# Mutations at a nanobody interface with a thioesterase-like protein

The target is a fluoroacetyl-CoA-specific thioesterase-like domain-containing protein.

Target sequence: MKDALKPGLAYEFRYQVPLERTVPHLLPESEEFQQMPKVLASGFMVGLIEWACIQAIKPFLDWPREQTVGIGFQLSHSAPTPPGHTVTIRVELSQVEGRKLTFMVQAADESELISQGVHERFIIDADRFRIKAASKAR

Starting nanobody, numbered sequentially along the chain: QVQLQESGGGLVQAGGSLRLSCAASGSISGVYAMTWYRQAPGKQREWVATMDKRGKTVYASSVEGRFTLSRDNAKNTVYLQMNSLKPEDTAVYYCNLWSPRGDYWGQGTQVTVSS

Predicted complex (target, then binder):
């Protein structure tokens, strides 16, 4: 990782929510989810927050050899967002502890704040991580 | 370009109260959120409370029931009323404004709660 990866790094990410990112699509095999309201699913919102953090730090990594994986979340999801509406996500790198990165995050849709909290990511070598993950399948 | 000025910090005994103010140099209508954070020496910056553009408030569990956000739109100011203060509330308190134009921070105001 580059020396310029320091606390205070901020990034804004925007995403128009498609129907396919609503609750019925989160786990298509789930009969329960298929019957639930068509609003942005919390699981997909978490994915968007991960993506925002990944985009924020990518210029400071030797991508794709250096990547990050999510290792922690403490996030609220306090309001529904209909499909077709835009979510705006703000992330700020608040701490760097070796390869551990801590982000403060907020998300809003066109009407209101919908999420805030903390997200942690860990810098990895992609090839070593893949090998480590494959060793569990033995 | 929005400037933020926090005020109202100081030294107070445990169990006491303070009211922090965050005054913005321009309109706060249309912002996504106004947020208070705090940072004690040697600790990570911690979220305290947020008010969105509709006036909806949310609080960290450590302060819920003791701290209250309010605003005065005519003065472009958000207030943090802090009651039943504890030594663990000692920190520099920062105001943040998040808007479509950007993300702005004040310089912070010190709150010290003596036991």

All structures and outcomes described here are computed, and none comes from a binding experiment.

## CDR3 against the target strands

The first design changes N to A at position 96 of the binder, where the asparagine only grazes target R90. It is predicted to fall far below the parent, the best design so far, and is dropped. No reliable binding mode emerges. So slight a contact hardly explains the loss, although the asparagine may help shape the base of CDR3.

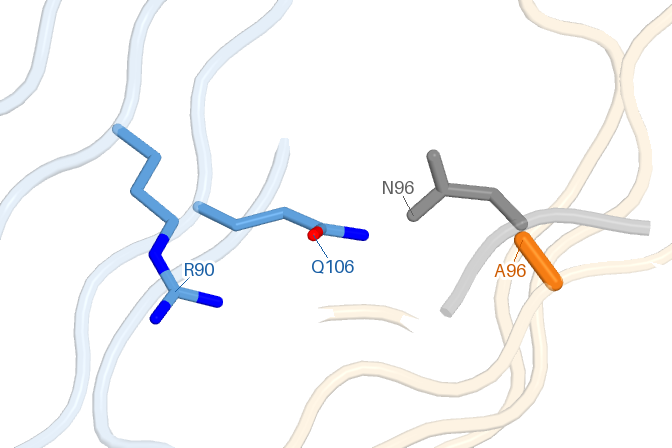
N to A at position 96 beside target R90 and Q106, with the old side chain gray, the new one orange and target residues blue. The close-ups each come from a single predicted structure, whose polar contacts are dashed; only those that persist from model to model count as bonds in the text.

The next mutation is W to F at position 98. The tryptophan hydrogen-bonds to target E12 and lies across target T88, I89, R90, Q106, A107 and A108. Predicted affinity is severely compromised, and the complex cannot be modelled with confidence. Phenylalanine has a smaller ring and no hydrogen-bond donor, and either shortfall could matter.

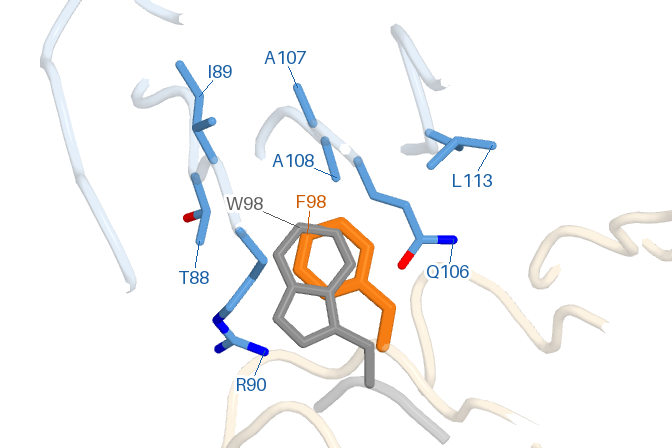
W to F at position 98, with target T88 to R90 and Q106 to A108.

W to Y at position 98 replaces the same tryptophan with a ring bearing a hydroxyl. This produces much weaker predicted binding, again without a dependable pose, so W98 stays. A polar aromatic is apparently not enough, which suggests that the patch suits the breadth and geometry of the indole.

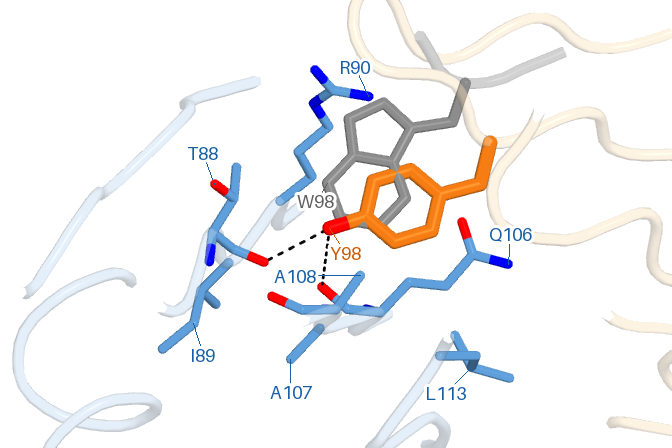
W to Y at position 98, with target T88 to R90 and Q106 to A108.

## CDR2 at the acidic loop

R to S at position 54 removes an arginine that rests on target S111 and forms a salt bridge with target E112. The design roughly matches the parent in the prediction and is not retained. The serine makes no lasting contact, and the pose shifts. Binder Y32 leaves target T88 for D109, E112 and L113, while binder Y37 loses its packing on target M104 and binder Q44 its hydrogen bond to target Q95. The salt bridge appears dispensable, although the rearrangement may mask a cost.

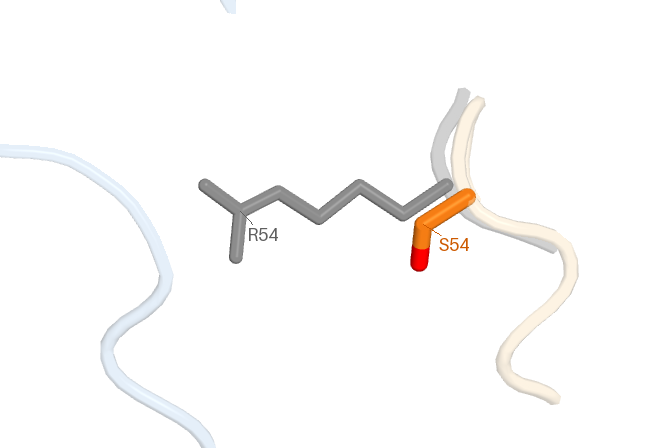
R to S at position 54, with the old binder laid onto the new pose and no target residue near enough to draw.

## CDR3 beside target R90 and E92

D to G at position 103 removes an aspartate that packs against target R90 and pairs with its charge, but also sits near the like-charged target E92. Predicted affinity is compromised, and the mutation is dropped. The binder's placement becomes uncertain. Glycine would relieve the repulsion, but it offers R90 no side chain and may loosen the loop.

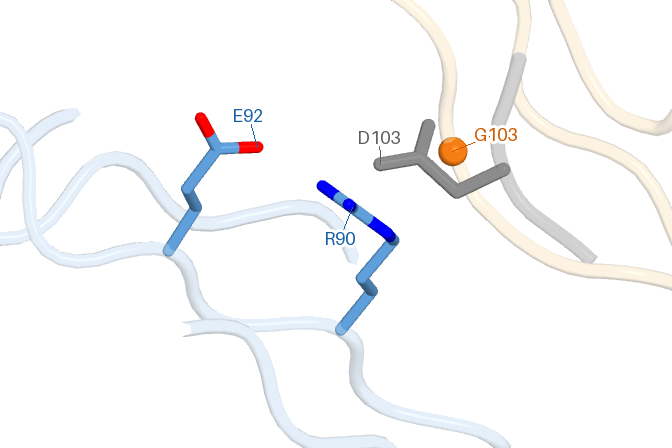
D to G at position 103, with target R90 and E92.

D to N at position 103 replaces that aspartate with a neutral amide of similar size. The result is tighter predicted binding, and this design becomes the parent. N103 still packs against target R90 and hydrogen-bonds to both R90 and E92. Binder W105 gains a hydrogen bond and packing with target E92, and binder W98 reaches target L113, while binder R45 loses its salt bridge to E92. An amide both donates and accepts hydrogen bonds, which probably suits these opposite charges.

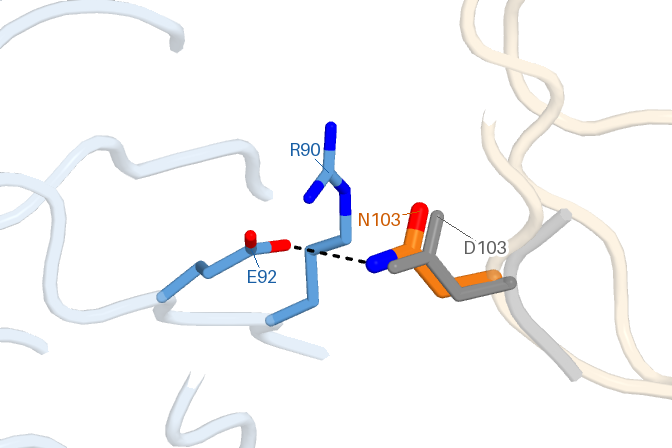
D to N at position 103, with target R90 and E92.

## Contacts across the three CDRs

D to F at position 52 removes a negative charge close to target E112. The design is predicted to underperform the parent by a wide margin and is set aside. It has no trustworthy pose. Any relief from repulsion seems outweighed, perhaps because a bulky hydrophobic group fits poorly here or because the aspartate supports the CDR2 turn.

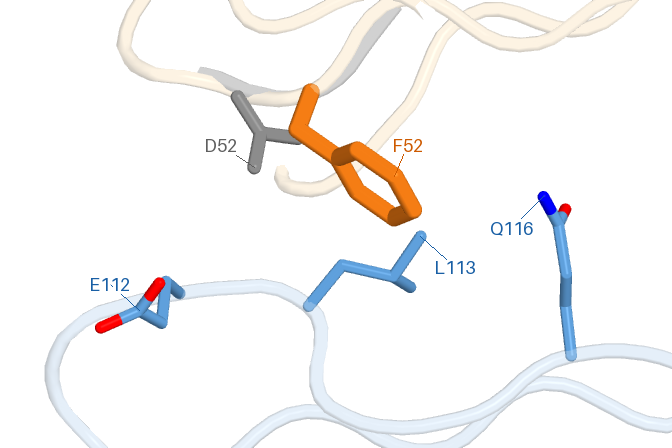
D to F at position 52, with the variant laid onto the parent's pose near target E112, L113 and Q116.

N to E at position 96 alters an asparagine that now hydrogen-bonds to target R90. Predicted affinity drops sharply, no convincing complex forms, and N96 is kept. Although glutamate could in principle pair with arginine, it fares as poorly as alanine. The position may need a compact, neutral polar group.

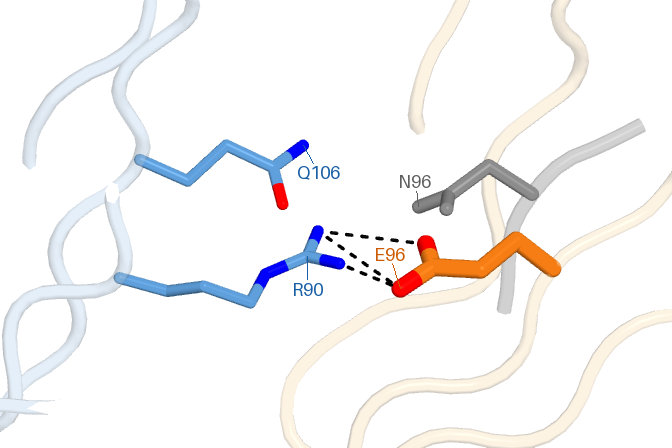
N to E at position 96, with target R90 and Q106.

Y to L at position 32 replaces a CDR1 ring that sits on target A108. Modelled binding is much weaker, and the tyrosine stays. The leucine lies against target S111 and E112 in a shifted pose. Binder A33 gains packing on target L113, and target Q106 exchanges its hydrogen bond with binder T35 for bonds with binder Y37 and N96. Binder Q44 and K53 lose packing on target Q95 and S111, respectively. The ring may help hold the binder in register.

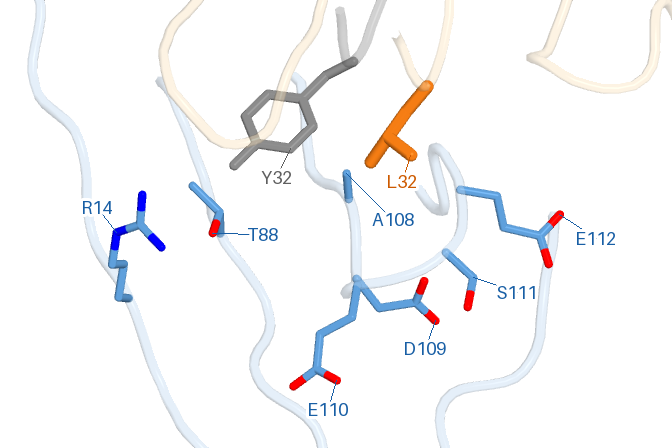
Y to L at position 32, with target R14, T88 and A108 to E112.

R to N at position 54 replaces the arginine, which in this parent packs against target E112 and forms a salt bridge with it. The design is predicted to outperform the parent and takes its place. N54 hydrogen-bonds to the backbone of target S111, while binder W98 loses contact with target L113. A short amide may grip this loop better than a flexible arginine, using a bond that serine did not make.

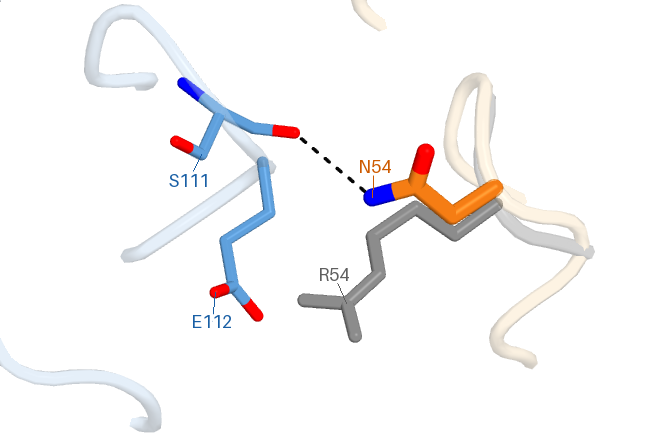
R to N at position 54, with target S111 and E112.

## Positions along CDR3

R to S at position 101 changes a residue with no persistent target contact. Predicted affinity is essentially unaltered, and the parent is kept. The serine also stays clear of the target, so this side chain probably contributes little.

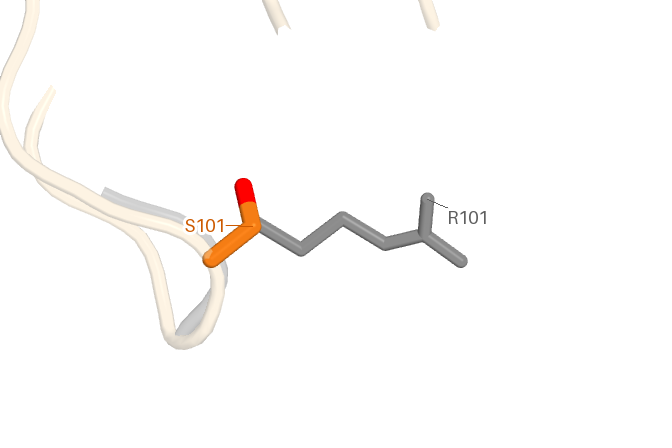
R to S at position 101, with no target residue close enough to show.

N to D at position 103 restores the original aspartate in place of the amide that bridges target R90 and E92. This produces much weaker predicted binding, so N103 remains. Salt bridges return between binder D103 and target R90 and between binder R45 and target E92, but the amide's hydrogen bond to E92 is gone. The reversal supports the inference that a neutral bridge serves better here than a charge pair.

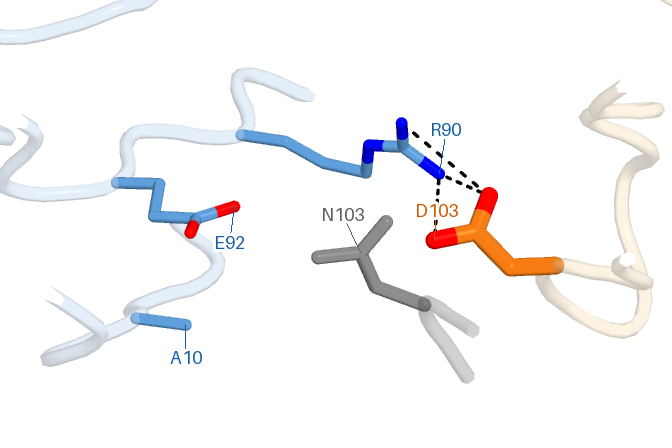
N to D at position 103, with target A10, R90 and E92.

## CDR2 near target S78 and L113

K to R at position 56 replaces a lysine that hydrogen-bonds to the backbone of target S78. The design falls below the parent in the prediction and is not carried forward. The arginine hydrogen-bonds to target S78 and the backbone of target L113, and forms a salt bridge with target E112. These added contacts leave the decline unexplained.

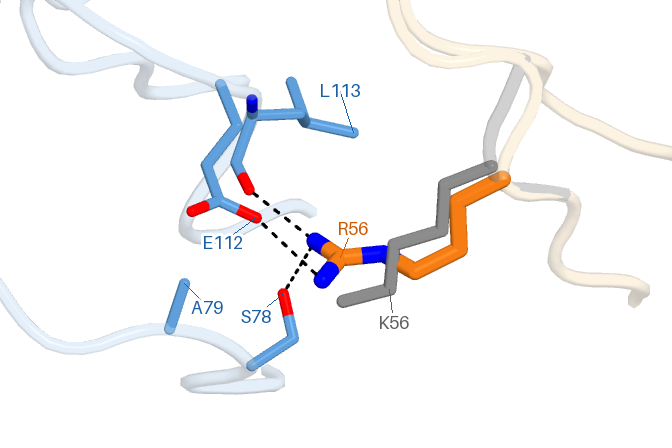
K to R at position 56, with target S78, A79, E112 and L113.

V to F at position 58 enlarges a residue that only brushes target Q116. Predicted affinity improves, and the design becomes the parent. F58 packs against target S78 and L113. The ring probably covers surface that valine cannot reach, including the nonpolar leucine side chain.

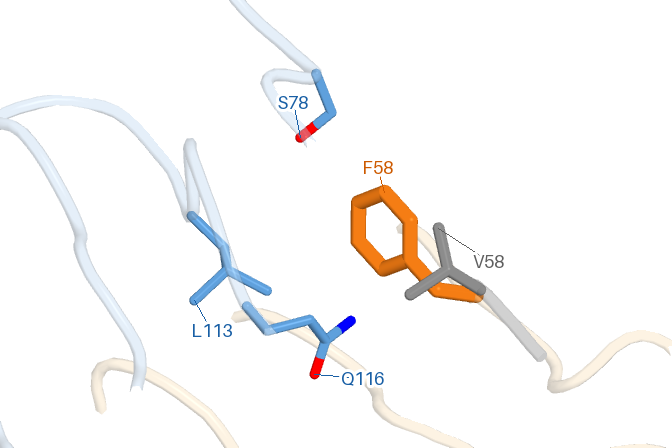
V to F at position 58, with target S78, L113 and Q116.

D to L at position 52 puts an aliphatic group in place of the aspartate near target E112. Binding is predicted to be much weaker, and D52 is retained. As with phenylalanine, the model finds no secure placement. Both results suggest that this site needs something small or polar, although neither shows that it needs the charge.

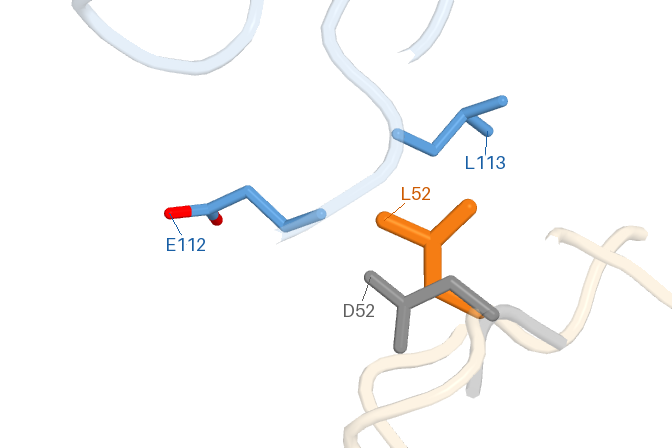
D to L at position 52, with the variant laid onto the parent's pose near target E112 and L113.

## CDR3 and CDR1 near target E12 and Q106

S to N at position 99 changes a serine in marginal contact with target E12. The design is predicted to trail the parent by far and is discarded. The asparagine makes no steady contact with the target. The contacts do not account for so large a loss, though the loop around binder W98 may be disturbed.

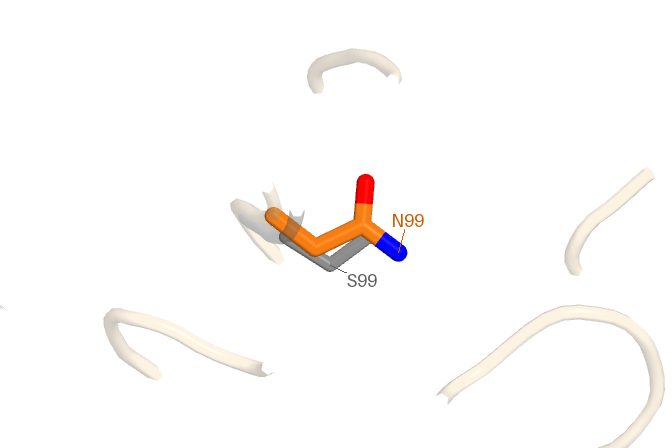
S to N at position 99, with the old binder laid onto the new pose and no target residue within drawing range.

T to Y at position 35 replaces a threonine that hydrogen-bonds to target Q106. Predicted affinity is heavily compromised, and the mutation is dropped. No well-defined complex results. Tyrosine keeps a hydroxyl but carries it much farther out, on a ring that probably crowds the interface.

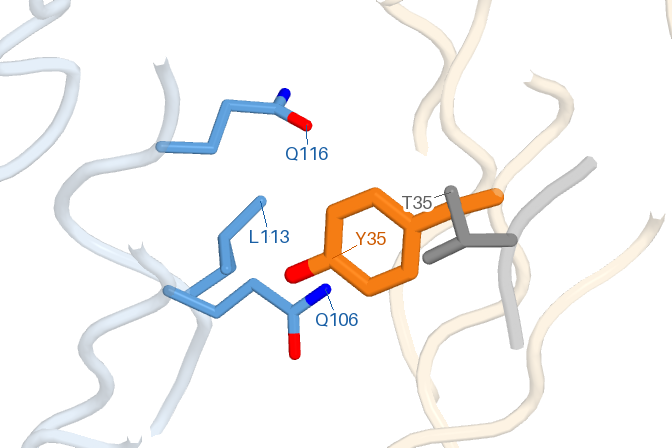
T to Y at position 35, with target Q106, L113 and Q116.

T to H at position 35 substitutes a smaller polar ring for the same partner of target Q106. This also produces much weaker predicted binding with an uncertain pose, so T35 stays. Both rings can hydrogen-bond, which points to size or geometry as the limitation.

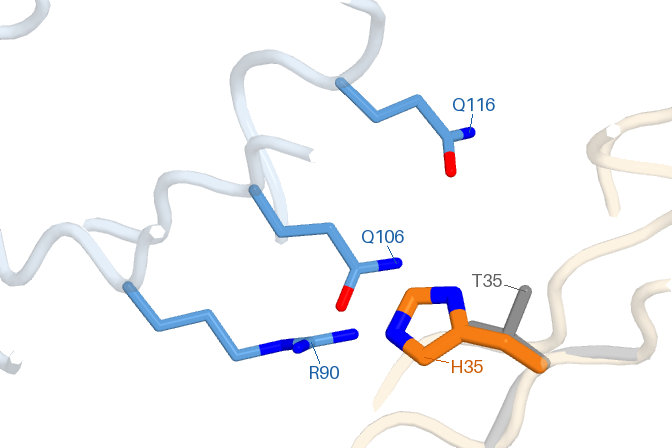
T to H at position 35, with the variant laid onto the parent's pose near target R90, Q106 and Q116.

## The resulting interface

The best design combines D to N at position 103, R to N at position 54 and V to F at position 58. It is predicted to bind far better than the starting nanobody, with a confidently modelled interface.

Final sequence: QVQLQESGGGLVQAGGSLRLSCAASGSISGVYAMTWYRQAPGKQREWVATMDKNGKTFYASSVEGRFTLSRDNAKNTVYLQMNSLKPEDTAVYYCNLWSPRGNYWGQGTQVTVSS

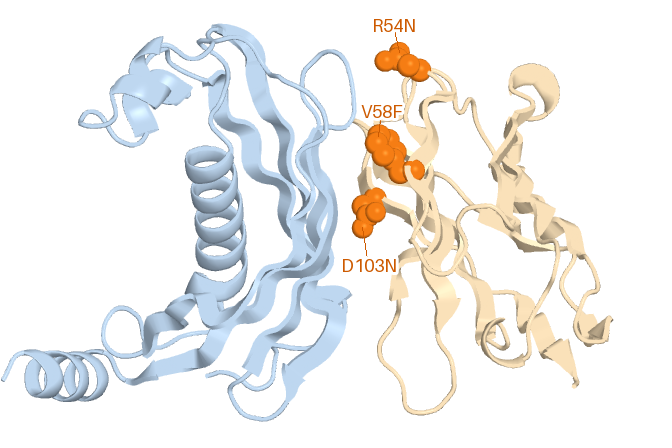
The whole final complex, with the target pale blue, the binder pale orange and side chains that differ from the start as orange spheres.

The predictions favor a tryptophan at binder position 98, spanning target T88 to R90 and Q106 to A108 and hydrogen-bonding to target E12. Around it, they favor Y32 against target T88 and A108, a small polar T35 at target Q106, and neutral amides at binder positions 96 and 103. Both amides engage target R90, and N103 also reaches target E92.

In CDR2, the preferred side chains are an amide at position 54 for the backbone of target S111 and an aromatic ring at position 58 over target S78 and L113. Binder Y37, Q44, R45, W47, T50, K53 and W105 also make contacts, but their preferences are untested.

The predictions disfavor smaller rings at binder position 98, leucine at 32, rings at 35, bulky hydrophobic groups at 52, alanine or glutamate at 96, asparagine at 99, and glycine or aspartate at 103. Salt bridges alone are a poor guide on this charged surface: lysine is preferred to a bridging arginine at binder position 56, and asparagine is preferred to a charge pair at both 54 and 103.